# Tuning a nanobody against a Morganella helix-turn-helix regulator

The target, a helix-turn-helix transcriptional regulator from Morganella morganii: MKLKDSELNARIGNKIKEIRTTLDMTEDQLAWEVGASVKDISQYESGIMPIPVDTFFLISRVLNVSVIELLSDYFSNSGSEHTLTH

The starting nanobody: EVQLVESGGGLVQPGGSLRLSCAASGRTFGVHQYGWFRQAPGKGRELVASINTGDDITYYPDSVEGRFTISRDNAKRMVYLQMNSLRAEDTAVYYCAALVRSPSNPFISYWGQGTQVTVSS

This is the structural model for those sequences.
């Protein structure tokens, strides 16, 4: 999977961090649960590095949220009229 | 499905060394990675070392890199943590962990009961 732009990466990363911290889960714990390095998790959350698609789905399952929810801030901010409410 | 038993904890002086052992049993063929976590009183659990079983690639956070080494002995189903240059802030309960790929679910974590490491003069 290839993410198209830095804004997408930043929105997804921020959403992951938001949900993870709401769950009282550290970056170390998320990295462990998805089988990724802690450095990679930190870079995904800051938006520096694109998230591989298989890792993205693992993160959604670990955080117990849908892929749609992880993308929600991007689509809400980019075009509110065409959001997932349809 | 995977049972983990830690040993080797104890009291050690600052600058000293200690080696923790973890005996793994059960369905260990499915283990994706092993790790060591630690938890100091009143703090969250922190990963301090991990090793991927497929390629033996390791990870260490900055707080322990260069001082701690994780290793495995596959024949004996043992995981080790060599801790050198120990500091007071390394005082914690240390847990062995295994991450297992489930046939029907994502990864499942198994944990040992922990072994106490105390670094004090």
């Amino acid at each position: 999977m290839k993410l198209k732009d830095s804004e997408l990466n930043a929105r997804i990363g921020n959403k992951i961090k938001e949900i993870r911290t709401t769950l009282d889960m550290t970056e170390d714990q998320l990295a462990w649960e998805v089988g990724a390095s802690v450095k990679d998790i930190s870079q995904y959350e800051s938006g520096i590095m694109p998230i591989p698609v298989d890792t993205f789905f693992l993160i959604s399952r670990v955080l117990n949220v849908s892929v749609i929810e992880l993308l929600s801030d991007y689509f809400s901010n980019s075009g509110s009229e065409h959001t997932l409410t349809h | 499905e995977v049972q983990l038993v830690e040993s080797g904890g104890g009291l050690v002086q600052p600058g000293g060394s200690l080696r923790l052992s973890c005996a793994a049993s059960g369905r260990t063929f499915g283990v994706h990675q092993y790790g060591w976590f630690r938890q100091a009183p009143g703090k969250g659990r922190e990963l301090v070392a991990s090793i991927n079983t497929g390629d033996d690639i390791t990870y260490y956070p900055d707080s322990v890199e260069g001082r701690f080494t994780i290793s495995r002995d596959n024949a004996k189903r043992m995981v080790y943590l060599q801790m050198n240059s120990l500091r007071a802030e390394d005082t914690a309960v240390y847990y062995c962990a295994a991450l297992v790929r489930s046939p029907s679910n994502p990864f499942i974590s198994y944990w040992g009961q922990g072994t106490q490491v105390t670094v004090s003069s």

The target site spans helical residues D28, Q29, A31, W32, E33, V34, V38, L58 and R61, plus the G35–A36–S37 loop. Numbering is sequential along each chain, not an antibody scheme.

All structures and binding effects here are computed, not measured. Each mutant is compared with the parent, the best nanobody so far.

## 1. Q33→T

Problem: In the nanobody's CDR1, Q33 packs against target W32 and hydrogen-bonds to its backbone. Is Q33→T predicted to bind more strongly or weakly?

Solution: More weakly, with no reliable pose. Threonine may be too short to replace glutamine.

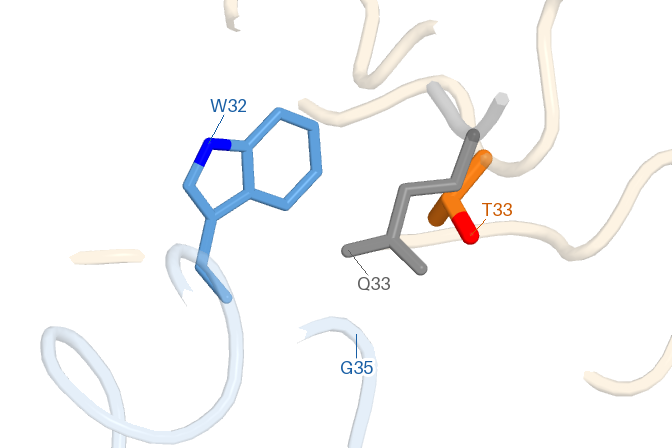
Q33→T beside target W32 and G35, with the old side chain gray, the new one orange and the target blue. Dashes in these pictures mark polar contacts in a single prediction; the text goes by what most predictions agree on, which may be fewer bonds.

## 2. Y59→L

Problem: Y59, in CDR2, rests against target V38. Does Y59→L disrupt the modelled association?

Solution: Yes, and the pose becomes uncertain. Leucine is hydrophobic but probably cannot stand in for tyrosine's ring and hydroxyl.

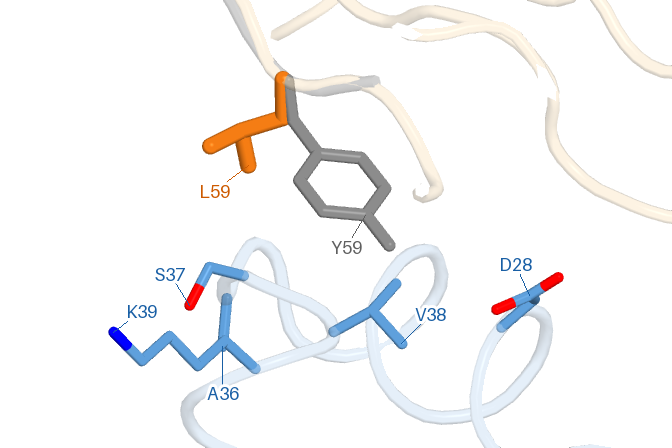
Y59→L overlaid on the parent's pose, near target D28 and V38.

## 3. F29→S

Problem: F29, in CDR1, has no consistent target contact. Does F29→S cost any predicted binding?

Solution: No, binding holds. Serine makes no consistent contact either, which likely explains the indifference. The parent stays.

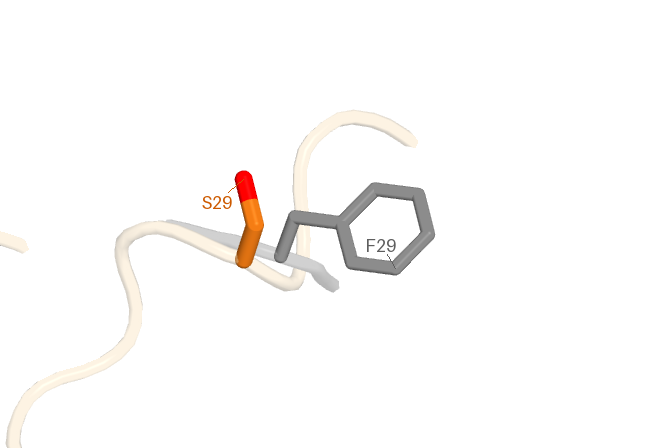
F29→S, with no target residue close enough to draw.

## 4. P106→L

Problem: P106, in CDR3, lies against target R61. Is P106→L expected to increase affinity?

Solution: Yes, and this becomes the parent. Leucine touches the same arginine, so the gain may come from freeing the loop of proline's backbone constraint.

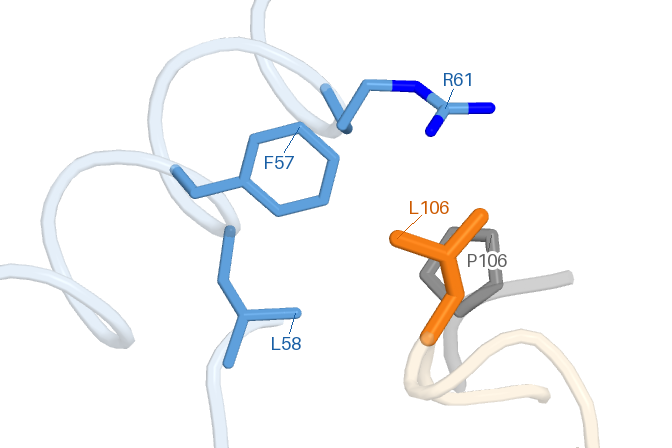
P106→L near target F57, L58 and R61.

## 5. Q33→T with L106 in place

Problem: In the new parent, Q33 packs against target W32. Is Q33→T a predicted upgrade here?

Solution: No, a downgrade. Threonine still touches W32, but two hydrogen bonds vanish: nanobody H32 to the target's G35 backbone, and nanobody Y59 to target D28. Glutamine may help seat the wider interface.

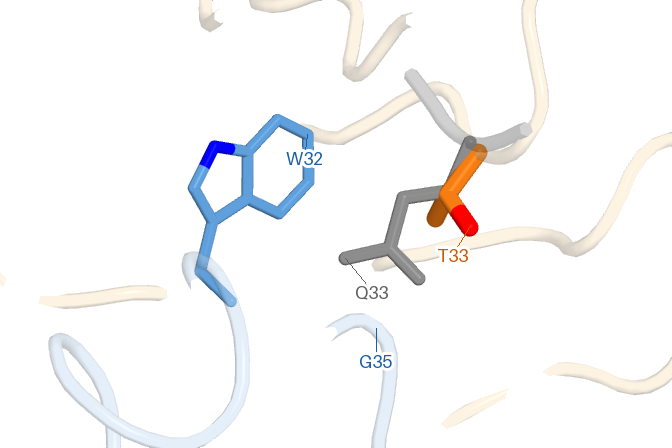
Q33→T beside target W32 and G35.

## 6. L99→H and L106→Y

Problem: In CDR3, L99 contacts target W32 and L106 contacts target R61. Do the predictions favor L99→H with L106→Y?

Solution: No, they strongly disfavor it, and no convincing pose emerges. Histidine's polarity or tyrosine's bulk could be responsible.

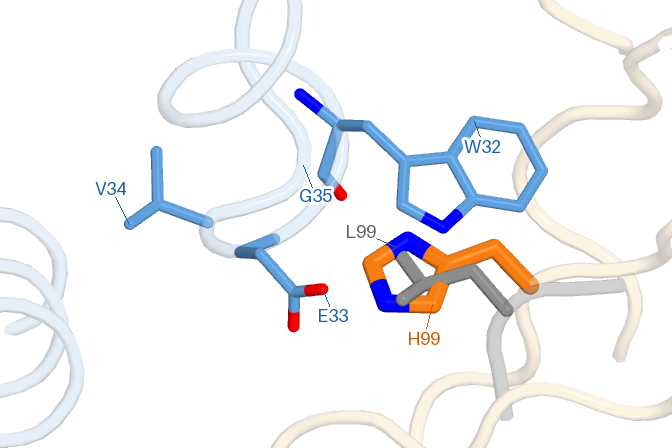
L99→H near target W32, E33, V34 and G35.

## 7. Q33→I and L106→W

Problem: Q33 meets target W32, while L106 meets target R61. Is Q33→I with L106→W a stronger or weaker predicted binder?

Solution: Much weaker, without a dependable pose. Isoleucine removes an amide and tryptophan may crowd CDR3, but their effects cannot be separated.

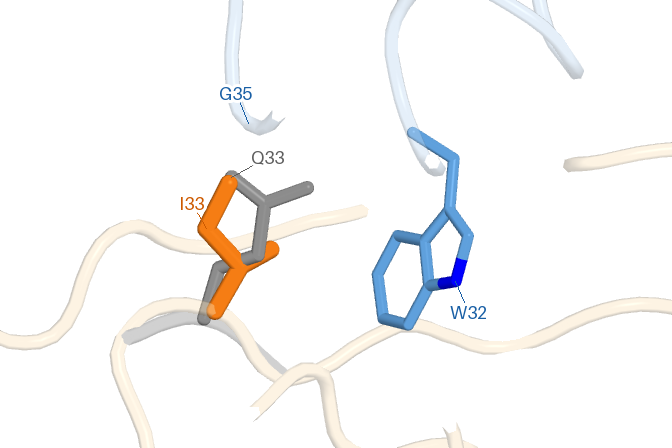
Q33→I overlaid on the parent's pose, beside target W32 and G35.

## 8. Y34→F and S109→T

Problem: Y34, in CDR1, grazes target W32, and S109, in CDR3, hydrogen-bonds to it. Does Y34→F with S109→T disrupt the modelled association?

Solution: No, it promotes it, and both swaps join the parent. F34 still only grazes W32, while T109 keeps the hydrogen bond and adds packing. Threonine's extra methyl plausibly helps, though neither swap is tested alone.

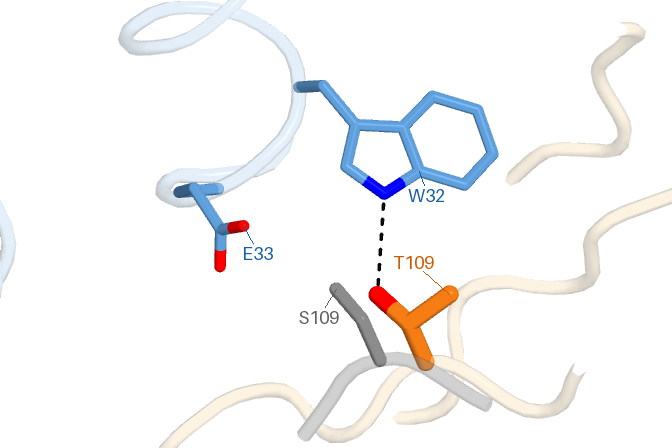
S109→T beside target W32 and E33.

## 9. Q33→L and Y59→W

Problem: Q33 contacts target W32. Y59 packs against target D28 and V38 and hydrogen-bonds to D28. Does Q33→L with Y59→W cost predicted binding?

Solution: Yes. Both positions keep their packing, and framework L47 gains contact with target W32, but the bond to D28 disappears. That loss may matter, as may removing glutamine.

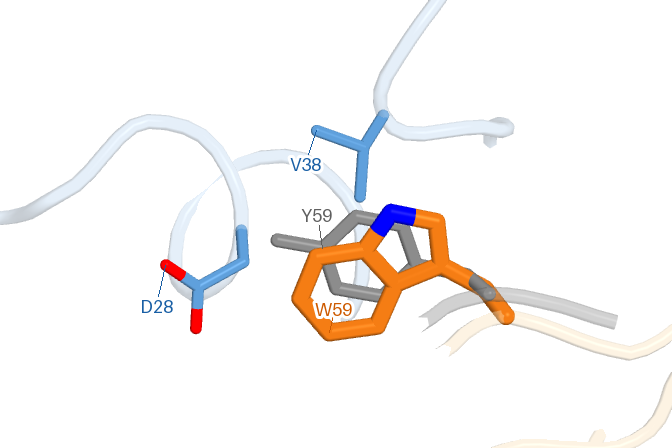
Y59→W beside target D28 and V38.

## 10. T109→V

Problem: T109 both packs against and hydrogen-bonds to target W32. Is T109→V expected to increase affinity?

Solution: No, a large decrease is expected, with no trustworthy pose. Valine has nearly threonine's shape but a methyl in place of the hydroxyl, which points to the hydrogen bond as important.

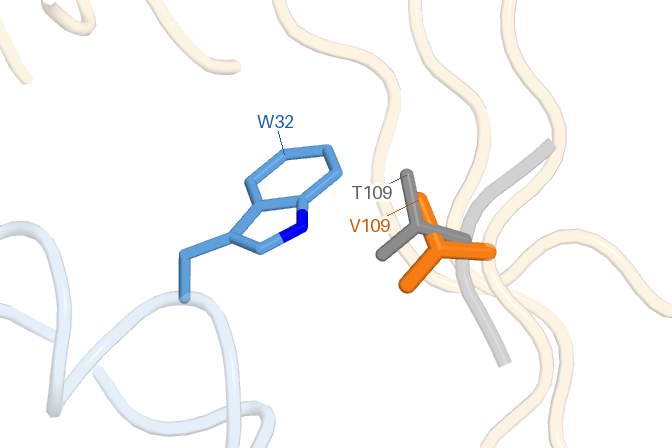
T109→V overlaid on the parent's pose, beside target W32.

## 11. Y59→W and A97→Y

Problem: Y59 engages target D28 and V38, while A97, in CDR3, sits against target W32. Is Y59→W with A97→Y a predicted upgrade?

Solution: No, a steep downgrade, with the pose unresolved. Tyrosine at 97 may take space that W32 needs, though Y59's hydroxyl is also gone.

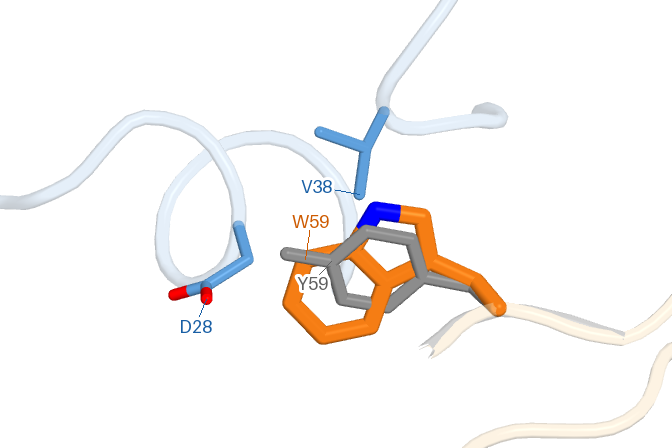
Y59→W overlaid on the parent's pose, near target D28 and V38.

## 12. Q33→I and A97→E

Problem: Q33 and A97 both touch target W32. Is Q33→I with A97→E favorable for predicted binding?

Solution: No, highly unfavorable, and no clear pose forms. Burying a charge beside tryptophan could be costly, but so could losing glutamine.

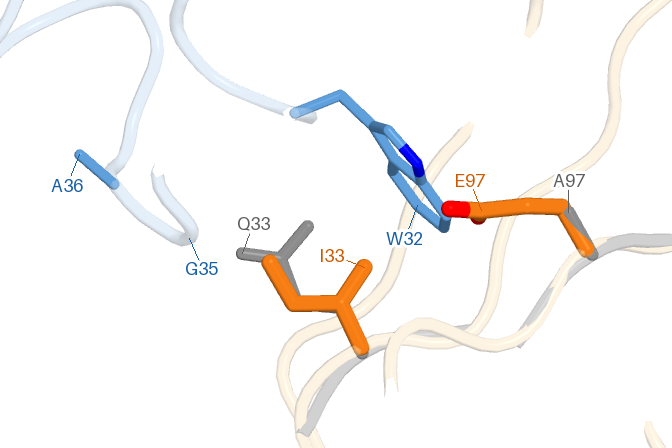
Q33→I and A97→E overlaid on the parent's pose, near target W32, G35 and A36.

## 13. Y59→M

Problem: Y59 hydrogen-bonds to target D28 and packs against it and V38. Does Y59→M strengthen or weaken predicted binding?

Solution: It weakens it greatly. Methionine keeps V38 but loses D28 altogether, suggesting that this spot needs a polar tip as well as hydrophobic surface.

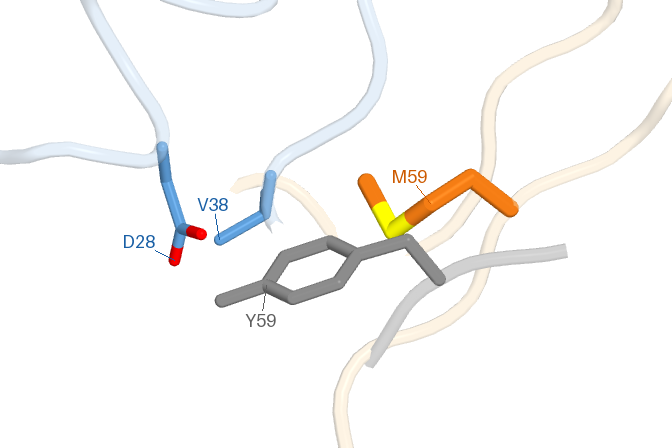
Y59→M near target D28 and V38.

## 14. L106→G

Problem: L106 leans on target R61. Does L106→G disrupt the modelled association?

Solution: No, it is about unchanged, and the parent keeps leucine. Glycine loses R61 and only brushes target L58. The R61 contact therefore looks dispensable, consistent with the earlier gain coming from removing proline.

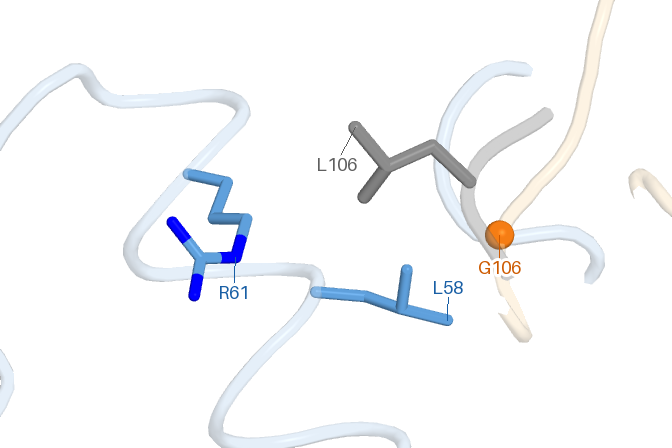
L106→G near target L58 and R61.

## 15. H32→K and Y59→S

Problem: Nanobody H32, in CDR1, packs against target G35 and hydrogen-bonds to its backbone. Y59 holds target D28 and V38. Does H32→K with Y59→S cost predicted binding?

Solution: Yes, a great deal. Lysine hardly reaches G35, and serine abandons D28 to touch target S37 and hydrogen-bond to V38's backbone. Nanobody F107 loses G35, while Q33 gains it and L47 gains target W32. The new contacts apparently cannot replace the old ones.

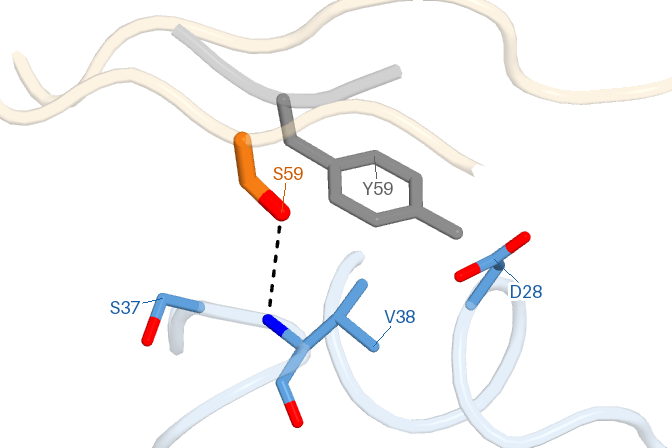
Y59→S near target D28, S37 and V38.

## 16. Q33→W and F107→N

Problem: Q33 touches target W32, and F107, in CDR3, covers target V34, G35 and L58. Is Q33→W with F107→N expected to increase affinity?

Solution: No, a sharp drop is expected, with no credible pose. Small, polar asparagine probably suits that hydrophobic patch poorly, and tryptophan may crowd W32.

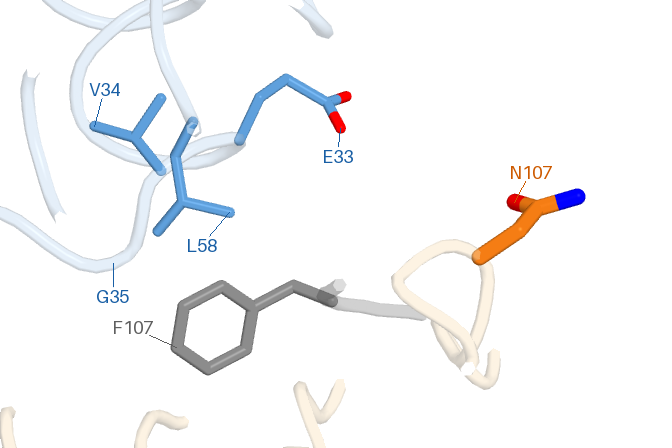
F107→N overlaid on the parent's pose, near target E33, V34, G35 and L58.

## 17. Q33→F and Y59→L

Problem: Q33 borders target W32, and Y59 spans target D28 and V38. Is Q33→F with Y59→L a predicted upgrade?

Solution: No, a major downgrade, without a settled pose. Leucine at 59 already hurt the starting nanobody and cannot hydrogen-bond to D28. Phenylalanine's share is unknown.

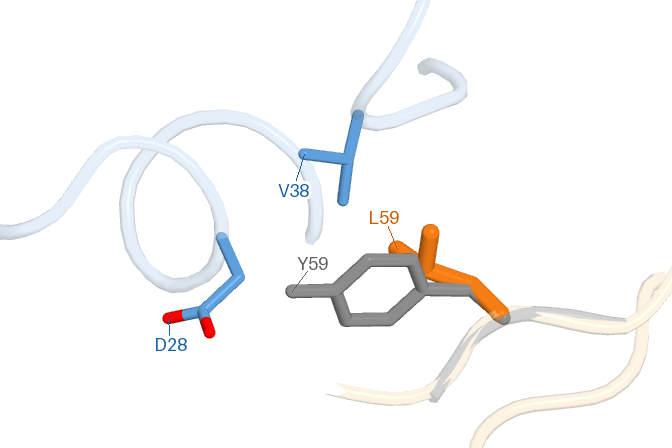
Y59→L overlaid on the parent's pose, near target D28 and V38.

## 18. N52→F and N105→L

Problem: N52, in CDR2, has no lasting target contact, and N105, in CDR3, skims target L58. Do the predictions favor N52→F with N105→L?

Solution: Yes, and both swaps are kept. F52 packs against target A36 and S37, while L105 still only skims L58. The ring's new coverage of the loop is a plausible cause, though the pair is only tested together.

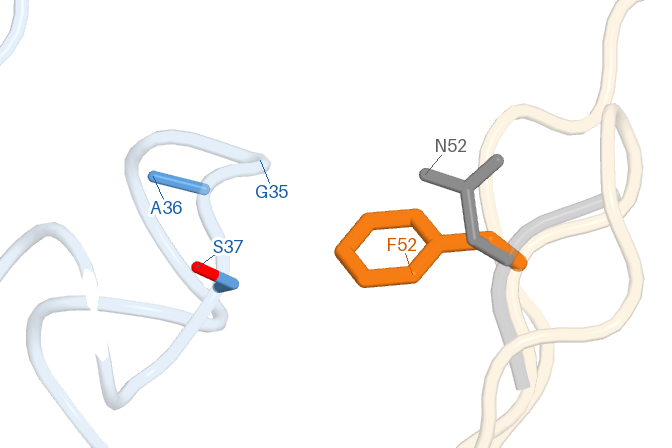
N52→F beside target G35, A36 and S37.

## What this target wants

The best design carries Y34→F, N52→F, N105→L, P106→L and S109→T. It is predicted to bind far better than the start, with a confidently modelled interface.

Its sequence: EVQLVESGGGLVQPGGSLRLSCAASGRTFGVHQFGWFRQAPGKGRELVASIFTGDDITYYPDSVEGRFTISRDNAKRMVYLQMNSLRAEDTAVYYCAALVRSPSLLFITYWGQGTQVTVSS

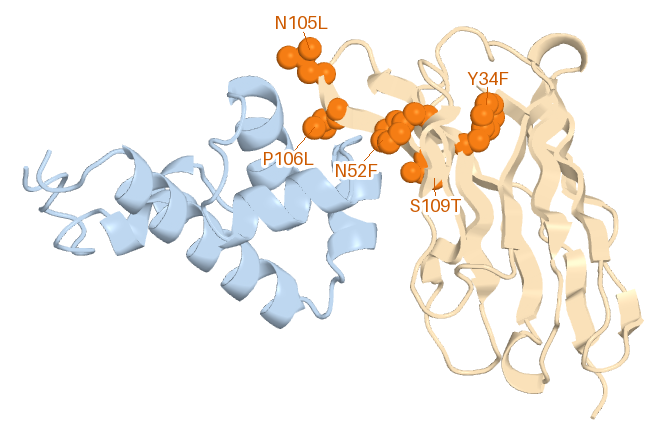
The final complex, with the target pale blue, the nanobody pale orange and changed side chains as orange spheres.

The predictions favor enclosing target W32 with nanobody Q33, F37, S50, A97, L99 and T109. Position 109 appears to need a hydroxyl, and every mutant replacing Q33 fares worse. Small A97 and hydrophobic L99 look worth keeping, though both are changed only in pairs.

They also favor tyrosine at 59, whose ring packs against target V38 while its hydroxyl reaches D28. Nearby, framework L47 touches target D28, and R45's backbone hydrogen-bonds to target Q29. Rings seem to suit the target's loop: nanobody H32 at G35, F52 at A36 and S37, and F107 across V34, G35 and L58, again on evidence from paired swaps.

At 106, leucine is preferred to proline and glycine does about as well, while large aromatics appear only in much poorer double mutants. Above all, the predictions argue against trading the polar groups at 33, 59 and 109 for hydrophobic bulk.